Notes on a minibinder for Prefoldin subunit 5-like

The target is Prefoldin subunit 5-like from Hydroidolina.

Target sequence: MAAVQESAANSQIQQIPLSQLSIQQLDQIKRDIEQEISVLSDSLNALKSAQQKFSDSLDNLTLISKENEGKALMVPITSSMYIPGIMDTSEKVLVDIGTGYYAEKSVDEAKKYFRRKIEFVAKQIDKVHPALSEKSKIRNALIEELSSKVSQHMAQQAPKNPVVKPVK

Starting binder: MLEVLSAFIEIMEDFIEEYDDDDEEAKETMKYYLETAKEMKKNAKTPEEIKSALRTIASYAPAFVFFLMMDRFDE

Computed backbone of the complex, before any changes:
């Protein structure tokens, strides 16, 4: 609406929120950014939780892999990946002691699997974390700067009628 | 906000590609969520619609993590 006065630069005005926004508009932008931050933070936490569960499984496999490939028949994996399973072959350890998870692979293959999953989740975290950081910076800077500048710009830029200013 | 929606859609695409289980039902479910997310991003025009789309699409990402953790269950 106010940009109508600058009609030739409508698209450019939307890129400069320094002094064109009302207090109500600034508050709305702040709320929108806070919503984005909340969503990003929740997603980041879920990704980190999944990554930790994969890391726990890898740690458990690392514990048994050096000693023997047939000594430890069962390793409790407390990442909710547990099924009662029996290993009676000497070549592989099946680590399936949670609900619905097990792998009948060599310990080395299982470690590769969990490392791949950890790395994959890390890539997804890398997509979320920068956005969260950027939005947090924008929230802080925008609110502080725009509130002050909006007030100052209105006091200076408007050749107002009911201005208590001395002279313009 | 559209940039964040795009990031989540990329995450969903990556999860579907990483999913290497033979469970076609899970894969079809993931694709349905992805298609739904893309349509919501395309159709959301107002700030309120964009906020609603963001909330919905972001809620899909944790479910994709759960599917990934289960994709080796039957091996």

Nothing here is measured: every structure and every effect on binding is a model's prediction.

Step 1. Methionine in place of the binder's Leu68, in helix 3, is predicted to be harmless. The pose shifts, but methionine lies against the target's Lys117 and Phe120 just as leucine does, so the two nonpolar side chains seem to do the same job. The starting design remains the incumbent.

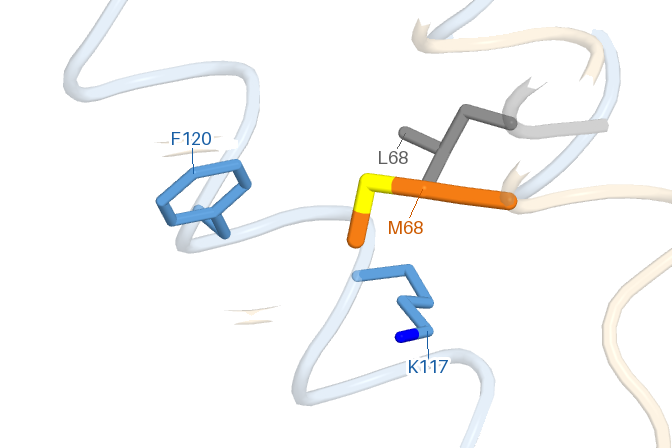
Methionine in place of Leu68 beside Lys117 and Phe120, with the old side chain gray, the new one orange and target residues blue. Each close-up shows one of several predicted models, with close polar atoms joined by dashes; a bond that most other predictions lack is treated as absent in the text.

Step 2. With asparagine in place of Asp14, in binder helix 1, the modelled interface deteriorates sharply. Aspartate touches the target's Phe120, hydrogen-bonds to Gln124 and forms a salt bridge with Lys127. Neutral asparagine cannot make that bridge, but the variant has no reliable placement on the target, so the cause is uncertain. The change is dropped.

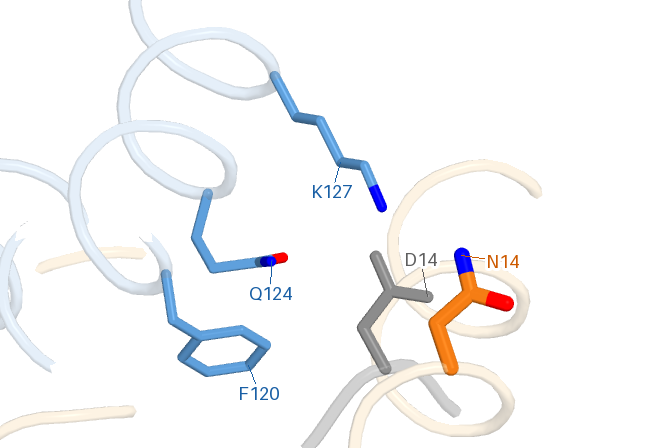
Asparagine in place of Asp14, overlaid on the earlier pose, with the target's Phe120, Gln124 and Lys127.

Step 3. Arginine in place of the binder's Glu35, tyrosine in place of Leu68 and methionine in place of Asp71 are together predicted to stabilize the complex. In a shifted pose, Tyr68 keeps leucine's partners, adds the target's Phe54 and Val121, and makes a backbone hydrogen bond with Lys117. A broad ring plausibly suits this largely nonpolar patch. Loop position 71 trades a salt bridge with the target's Lys117 for a backbone hydrogen bond with Tyr113, while position 35, in helix 2, has no lasting contact either way. Credit cannot be divided here, and all three changes enter the incumbent.

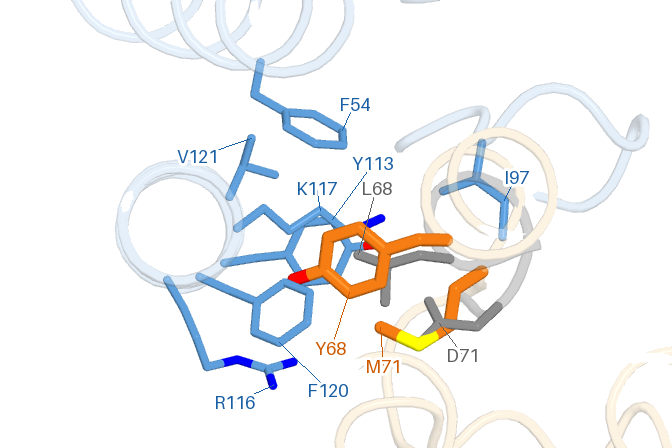
Tyrosine in place of Leu68 and methionine in place of Asp71, with target residues including Phe54, Tyr113, Lys117, Phe120 and Val121.

Step 4. Valine in place of Ile57 and leucine in place of Tyr68, both in binder helix 3, are predicted to be very harmful. Leucine still reaches the target's Phe54, Lys117 and Phe120, but Val121 and the backbone bond to Lys117 are lost as the pose moves. Losing the ring is a likely cause, although position 57, which makes no regular target contact, could affect the binder's own packing. Neither change is kept.

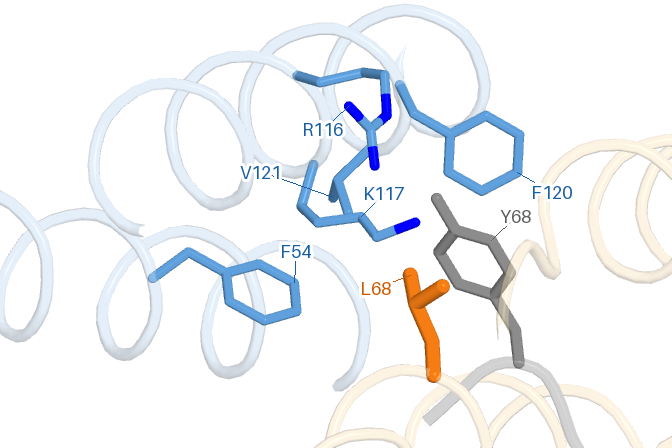
Leucine in place of Tyr68, with the target's Phe54, Arg116, Lys117, Phe120 and Val121.

Step 5. The modelled interface improves with arginine in place of Lys51 and isoleucine in place of Val65, both in binder helix 3. Arginine preserves the salt bridge with the target's Asp32 and adds a backbone hydrogen bond with Gln35. Valine only grazes the target's Ala46, Leu47 and Ala50, whereas isoleucine, one carbon larger, settles against the first two. Better filling of that nonpolar surface may contribute, though the changes are not separated. Both are carried forward.

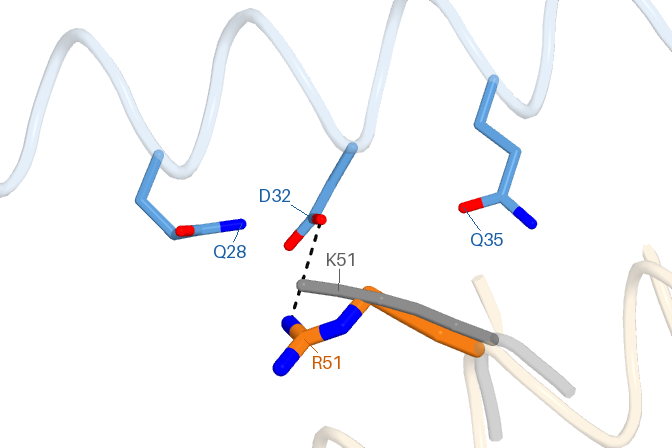
Arginine in place of Lys51, with the target's Gln28, Asp32 and Gln35.

Step 6. Asparagine in place of Asp23 and serine in place of Asp74, both in binder loops, are predicted to be harmless. Position 23 has no persistent target contact before or after. Serine gives up Asp74's salt bridge with the target's Lys105, while the binder's Glu18 and Asp20 gain bridges to the target's Lys117, perhaps in compensation. The incumbent stands.

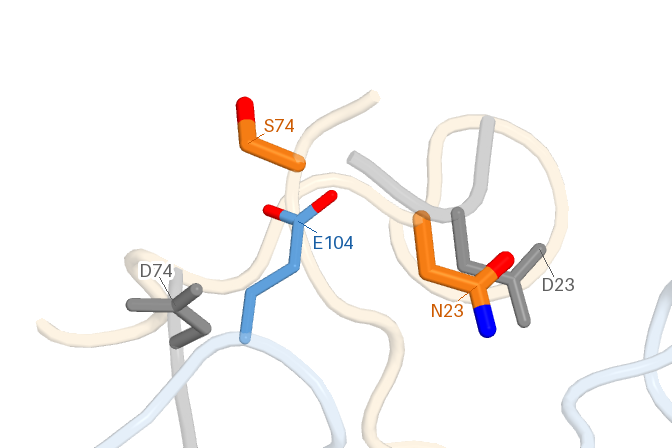
Serine in place of Asp74 and asparagine in place of Asp23, with the old binder overlaid on the new pose and the target's Glu104 drawn.

Step 7. Leucine in place of the binder's Pro62 is predicted to be helpful. Proline makes no sustained target contact, and leucine only brushes the target's Asp42, Ser43 and Ala46. Elsewhere, the binder's Ile65 gains the target's Ser43, Tyr68 regains Val121, and Met1 reaches Glu6. Proline lacks the amide hydrogen needed for regular helical bonding, so the benefit may come from a better-formed helix 3 more than from leucine's own contacts. This variant becomes the incumbent.

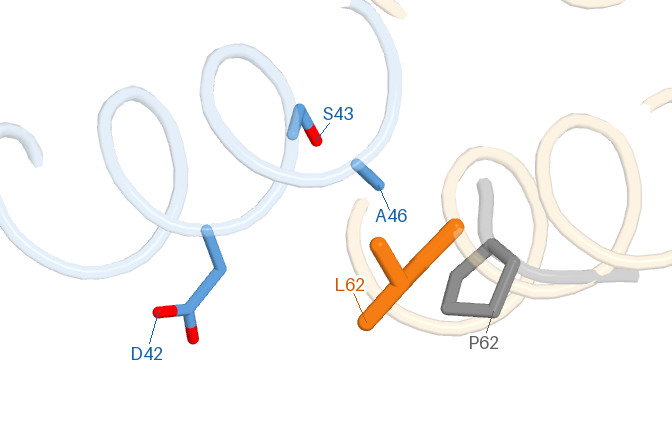
Leucine in place of Pro62, with the target's Asp42, Ser43 and Ala46.

Step 8. Alanine in place of the binder's Glu18 and asparagine in place of Glu75 leave the modelled interface about as good as before. The pose shifts, yet alanine in helix 1 still touches the target's Phe120, suggesting that this contact needs neither length nor charge. Terminal position 75 stays clear of the interface. Neither change is adopted.

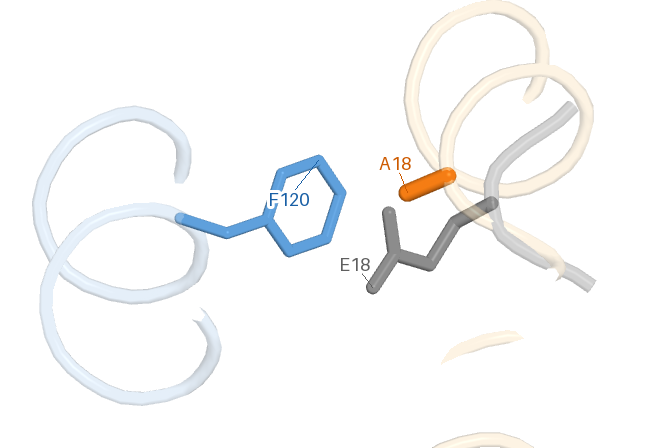
Alanine in place of Glu18, with the target's Phe120.

Step 9. Tyrosine in place of the binder's Met1 and tryptophan in place of Phe15 are predicted to destabilize the complex severely. In the incumbent, Met1 lies against the target's Glu6, Asp32 and Glu36, with a backbone hydrogen bond to the last, and Phe15 in helix 1 meets Phe120 and Gln124. Either bulkier residue might crowd its site, but no dependable pose emerges to show which. Both are discarded.

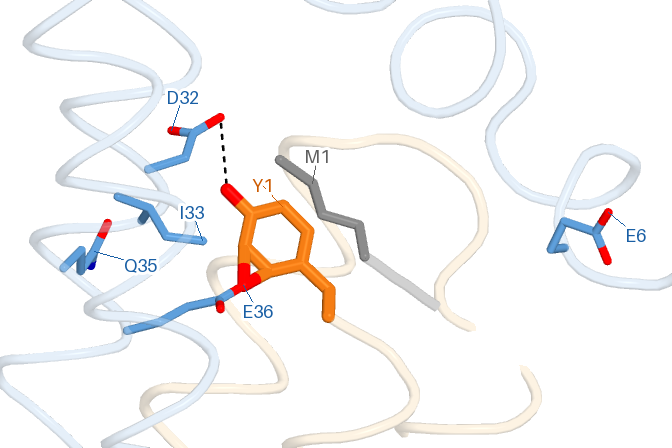
Tyrosine in place of Met1, with the target's Glu6, Asp32, Ile33, Gln35 and Glu36.

Step 10. Asparagine in place of Met70 and glutamate in place of Met71, at the end of binder helix 3, are predicted to be harmless. The first methionine has no consistent target contact and the second just skims the target's Tyr113. Their replacements form a hydrogen bond with the target's Lys53 and a salt bridge with Lys117, respectively. Such polar pairs may only repay the cost of shedding water. The incumbent is retained.

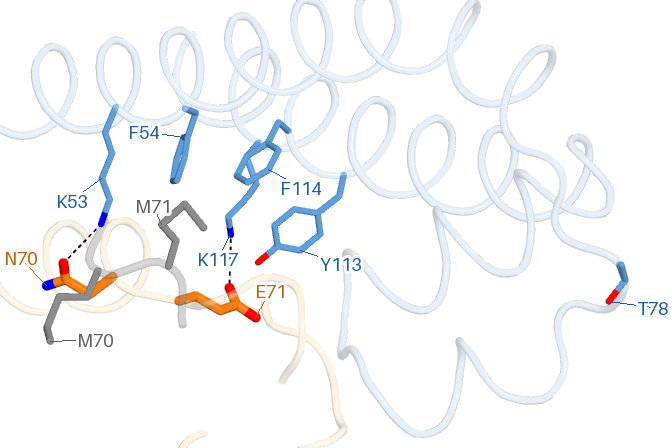
Asparagine in place of Met70 and glutamate in place of Met71, with target residues including Lys53, Tyr113 and Lys117.

Step 11. With methionine in place of the binder's Tyr68, the modelled interface deteriorates. Methionine holds on to the target's Phe54, Phe120 and Val121 but loses Lys117. This single change supports the reading of steps 3 and 4: the ring seems to span the patch better than methionine or leucine. Tyr68 stays.

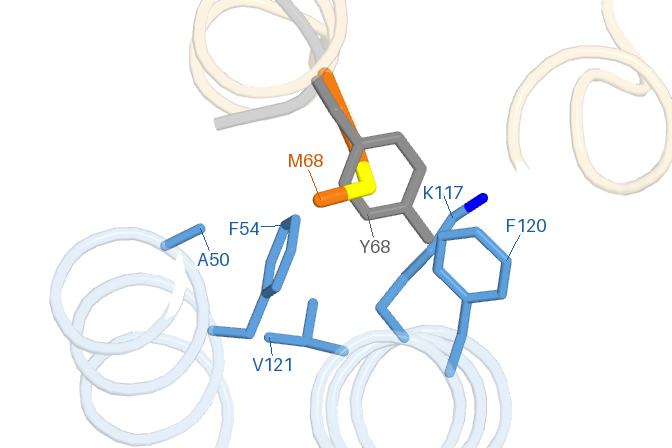
Methionine in place of Tyr68, with the target's Ala50, Phe54, Lys117, Phe120 and Val121.

Step 12. Phenylalanine in place of Leu54, in binder helix 3, is predicted to be harmful. Leucine nestles against the target's Gln35, Glu36 and Val39, while phenylalanine keeps only Glu36 and reaches Lys135. The pose shifts, and the binder's Arg51 loses its backbone bond with the target's Gln35. The ring is probably too large or rigid for this spot, and leucine is kept.

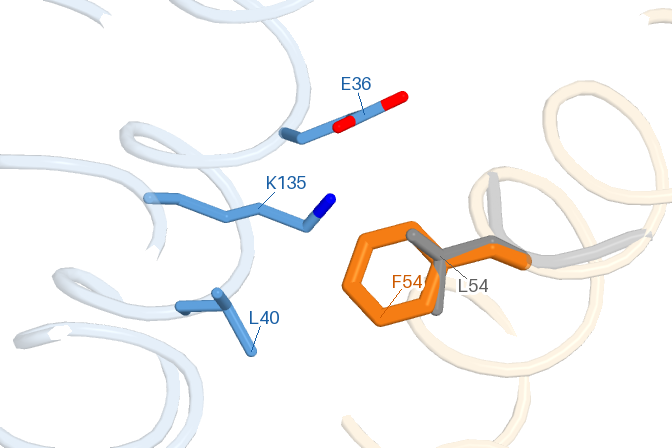
Phenylalanine in place of Leu54, with the old binder overlaid on the new pose and the target's Glu36, Leu40 and Lys135 drawn.

Step 13. The modelled interface deteriorates drastically with glutamate in place of the binder's Ile11, glutamine in place of Arg51 and valine in place of Phe73. In the incumbent, Ile11 in helix 1 lightly contacts the target's Gln124, Lys127 and Val128, Arg51 pairs with Asp32, and Phe73 in the tail rests on Tyr113. Placing a charge at nonpolar position 11 or removing the tail's ring could be costly, but the variant cannot be placed with confidence and the cause stays open. None is kept.

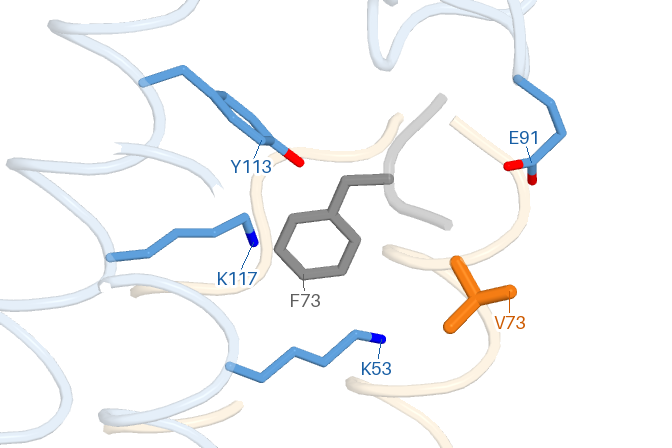
Valine in place of Phe73, overlaid on the earlier pose, with the target's Lys53, Glu91, Tyr113 and Lys117.

Step 14. Isoleucine in place of the binder's Val4, phenylalanine in place of Met69 and threonine in place of Met71 are predicted to destabilize the complex. Position 4, in helix 1, still meets the target's Glu36 and Leu40, and position 71 loses its faint touch on Tyr113. Phe69, in helix 3, keeps the target's Ala50, loses a backbone bond with Lys53, and spreads onto Phe54, Lys117 and Phe120. In the shifted pose the binder's Tyr68 loses the target's Phe120, so the two rings may be competing for one patch. The set is rejected without isolating a cause.

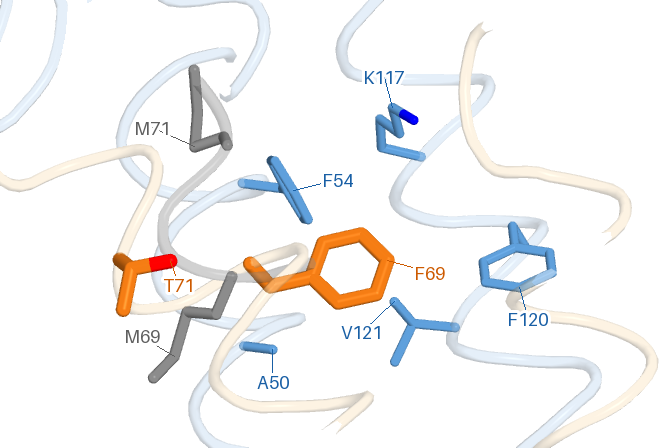
Phenylalanine in place of Met69 and threonine in place of Met71, with the old binder overlaid on the new pose and the target's Ala50, Phe54, Lys117, Phe120 and Val121 drawn.

Step 15. Alanine in place of the binder's Arg51 is predicted to be harmless. The salt bridge with the target's Asp32 disappears, while the backbone bond with Gln35 survives. The bridge therefore looks dispensable, which points indirectly to Ile65 as the likelier contributor in step 5. The incumbent keeps arginine.

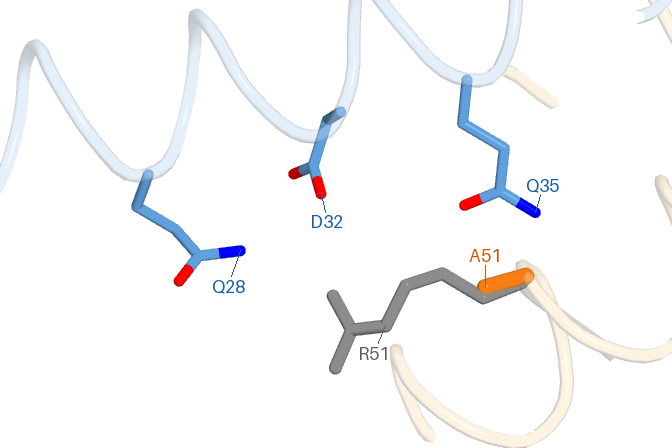
Alanine in place of Arg51, with the target's Gln28, Asp32 and Gln35.

Step 16. Serine in place of Ala58, in binder helix 3, makes little difference to the modelled interface. Both residues sit against the target's Val39, and the added hydroxyl is apparently small enough to be accommodated. Alanine remains.

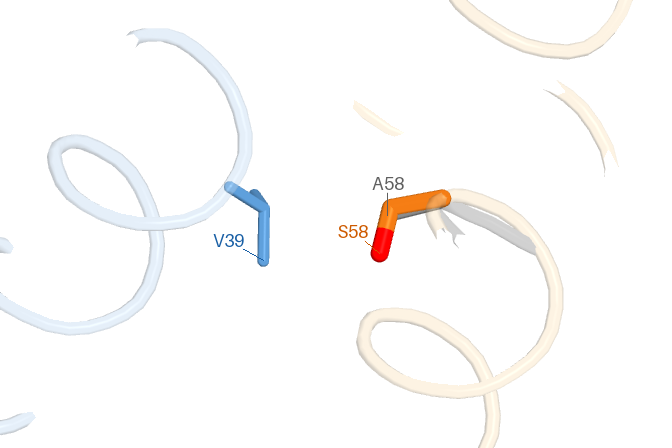
Serine in place of Ala58, with the target's Val39.

Step 17. Asparagine in place of the binder's Asp14, now on the current incumbent, is predicted to be harmless. It keeps the contact with the target's Phe120 and the hydrogen bond to Gln124, losing the salt bridge with Lys127. The same change is very harmful in the step 2 prediction, so the interface built since then may depend less on this one charge. The incumbent is unchanged.

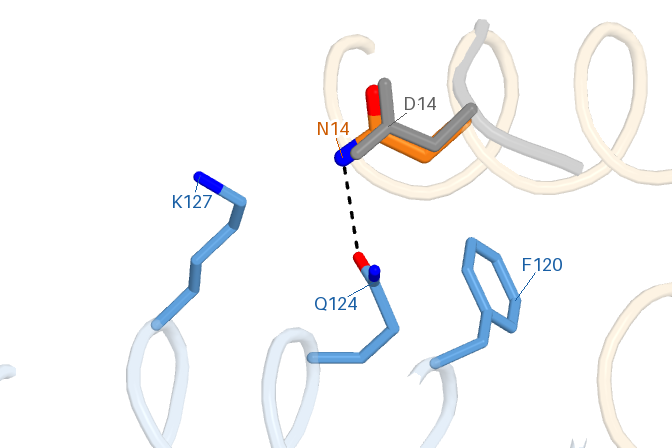
Asparagine in place of Asp14, with the target's Phe120, Gln124 and Lys127.

The best design overall is the incumbent from step 7, carrying Arg35, Arg51, Leu62, Ile65, Tyr68 and Met71. Its modelled interface is confidently placed and greatly improved over the start.

Final binder: MLEVLSAFIEIMEDFIEEYDDDDEEAKETMKYYLRTAKEMKKNAKTPEEIRSALRTIASYALAFIFFYMMMRFDE

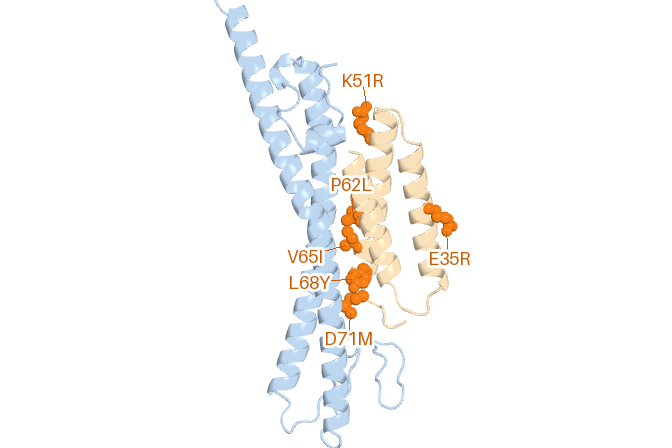
The whole final complex, with the target pale blue, the binder pale orange and the side chains that differ from the start as orange spheres.

Against this target, the predictions favor well-fitted nonpolar side chains along binder helices 3 and 1. The clearest preference is tyrosine at binder position 68, covering the target's Phe54, Lys117, Phe120 and Val121. They also favor leucine over proline at binder position 62, leucine at 54 against the target's Val39, and probably isoleucine at 65 against the target's Ala46 and Leu47. A small residue, alanine or serine, serves at binder position 58. Helix 1 supplies Val4 and Phe8 near the target's Leu40, and Phe15 and an aspartate or asparagine at 14 near the target's Phe120 and Gln124.

Individual salt bridges appear to matter less: those from binder positions 14, 51 and 74 can each go at little predicted cost once the packing has improved, though the starting design is sensitive at 14. The predictions disfavor leucine or methionine at binder position 68 and phenylalanine at 54. On weaker evidence from combined changes, they also argue against a second ring at 69, bulkier residues at 1 and 15, a charge at 11 and removal of the ring at 73.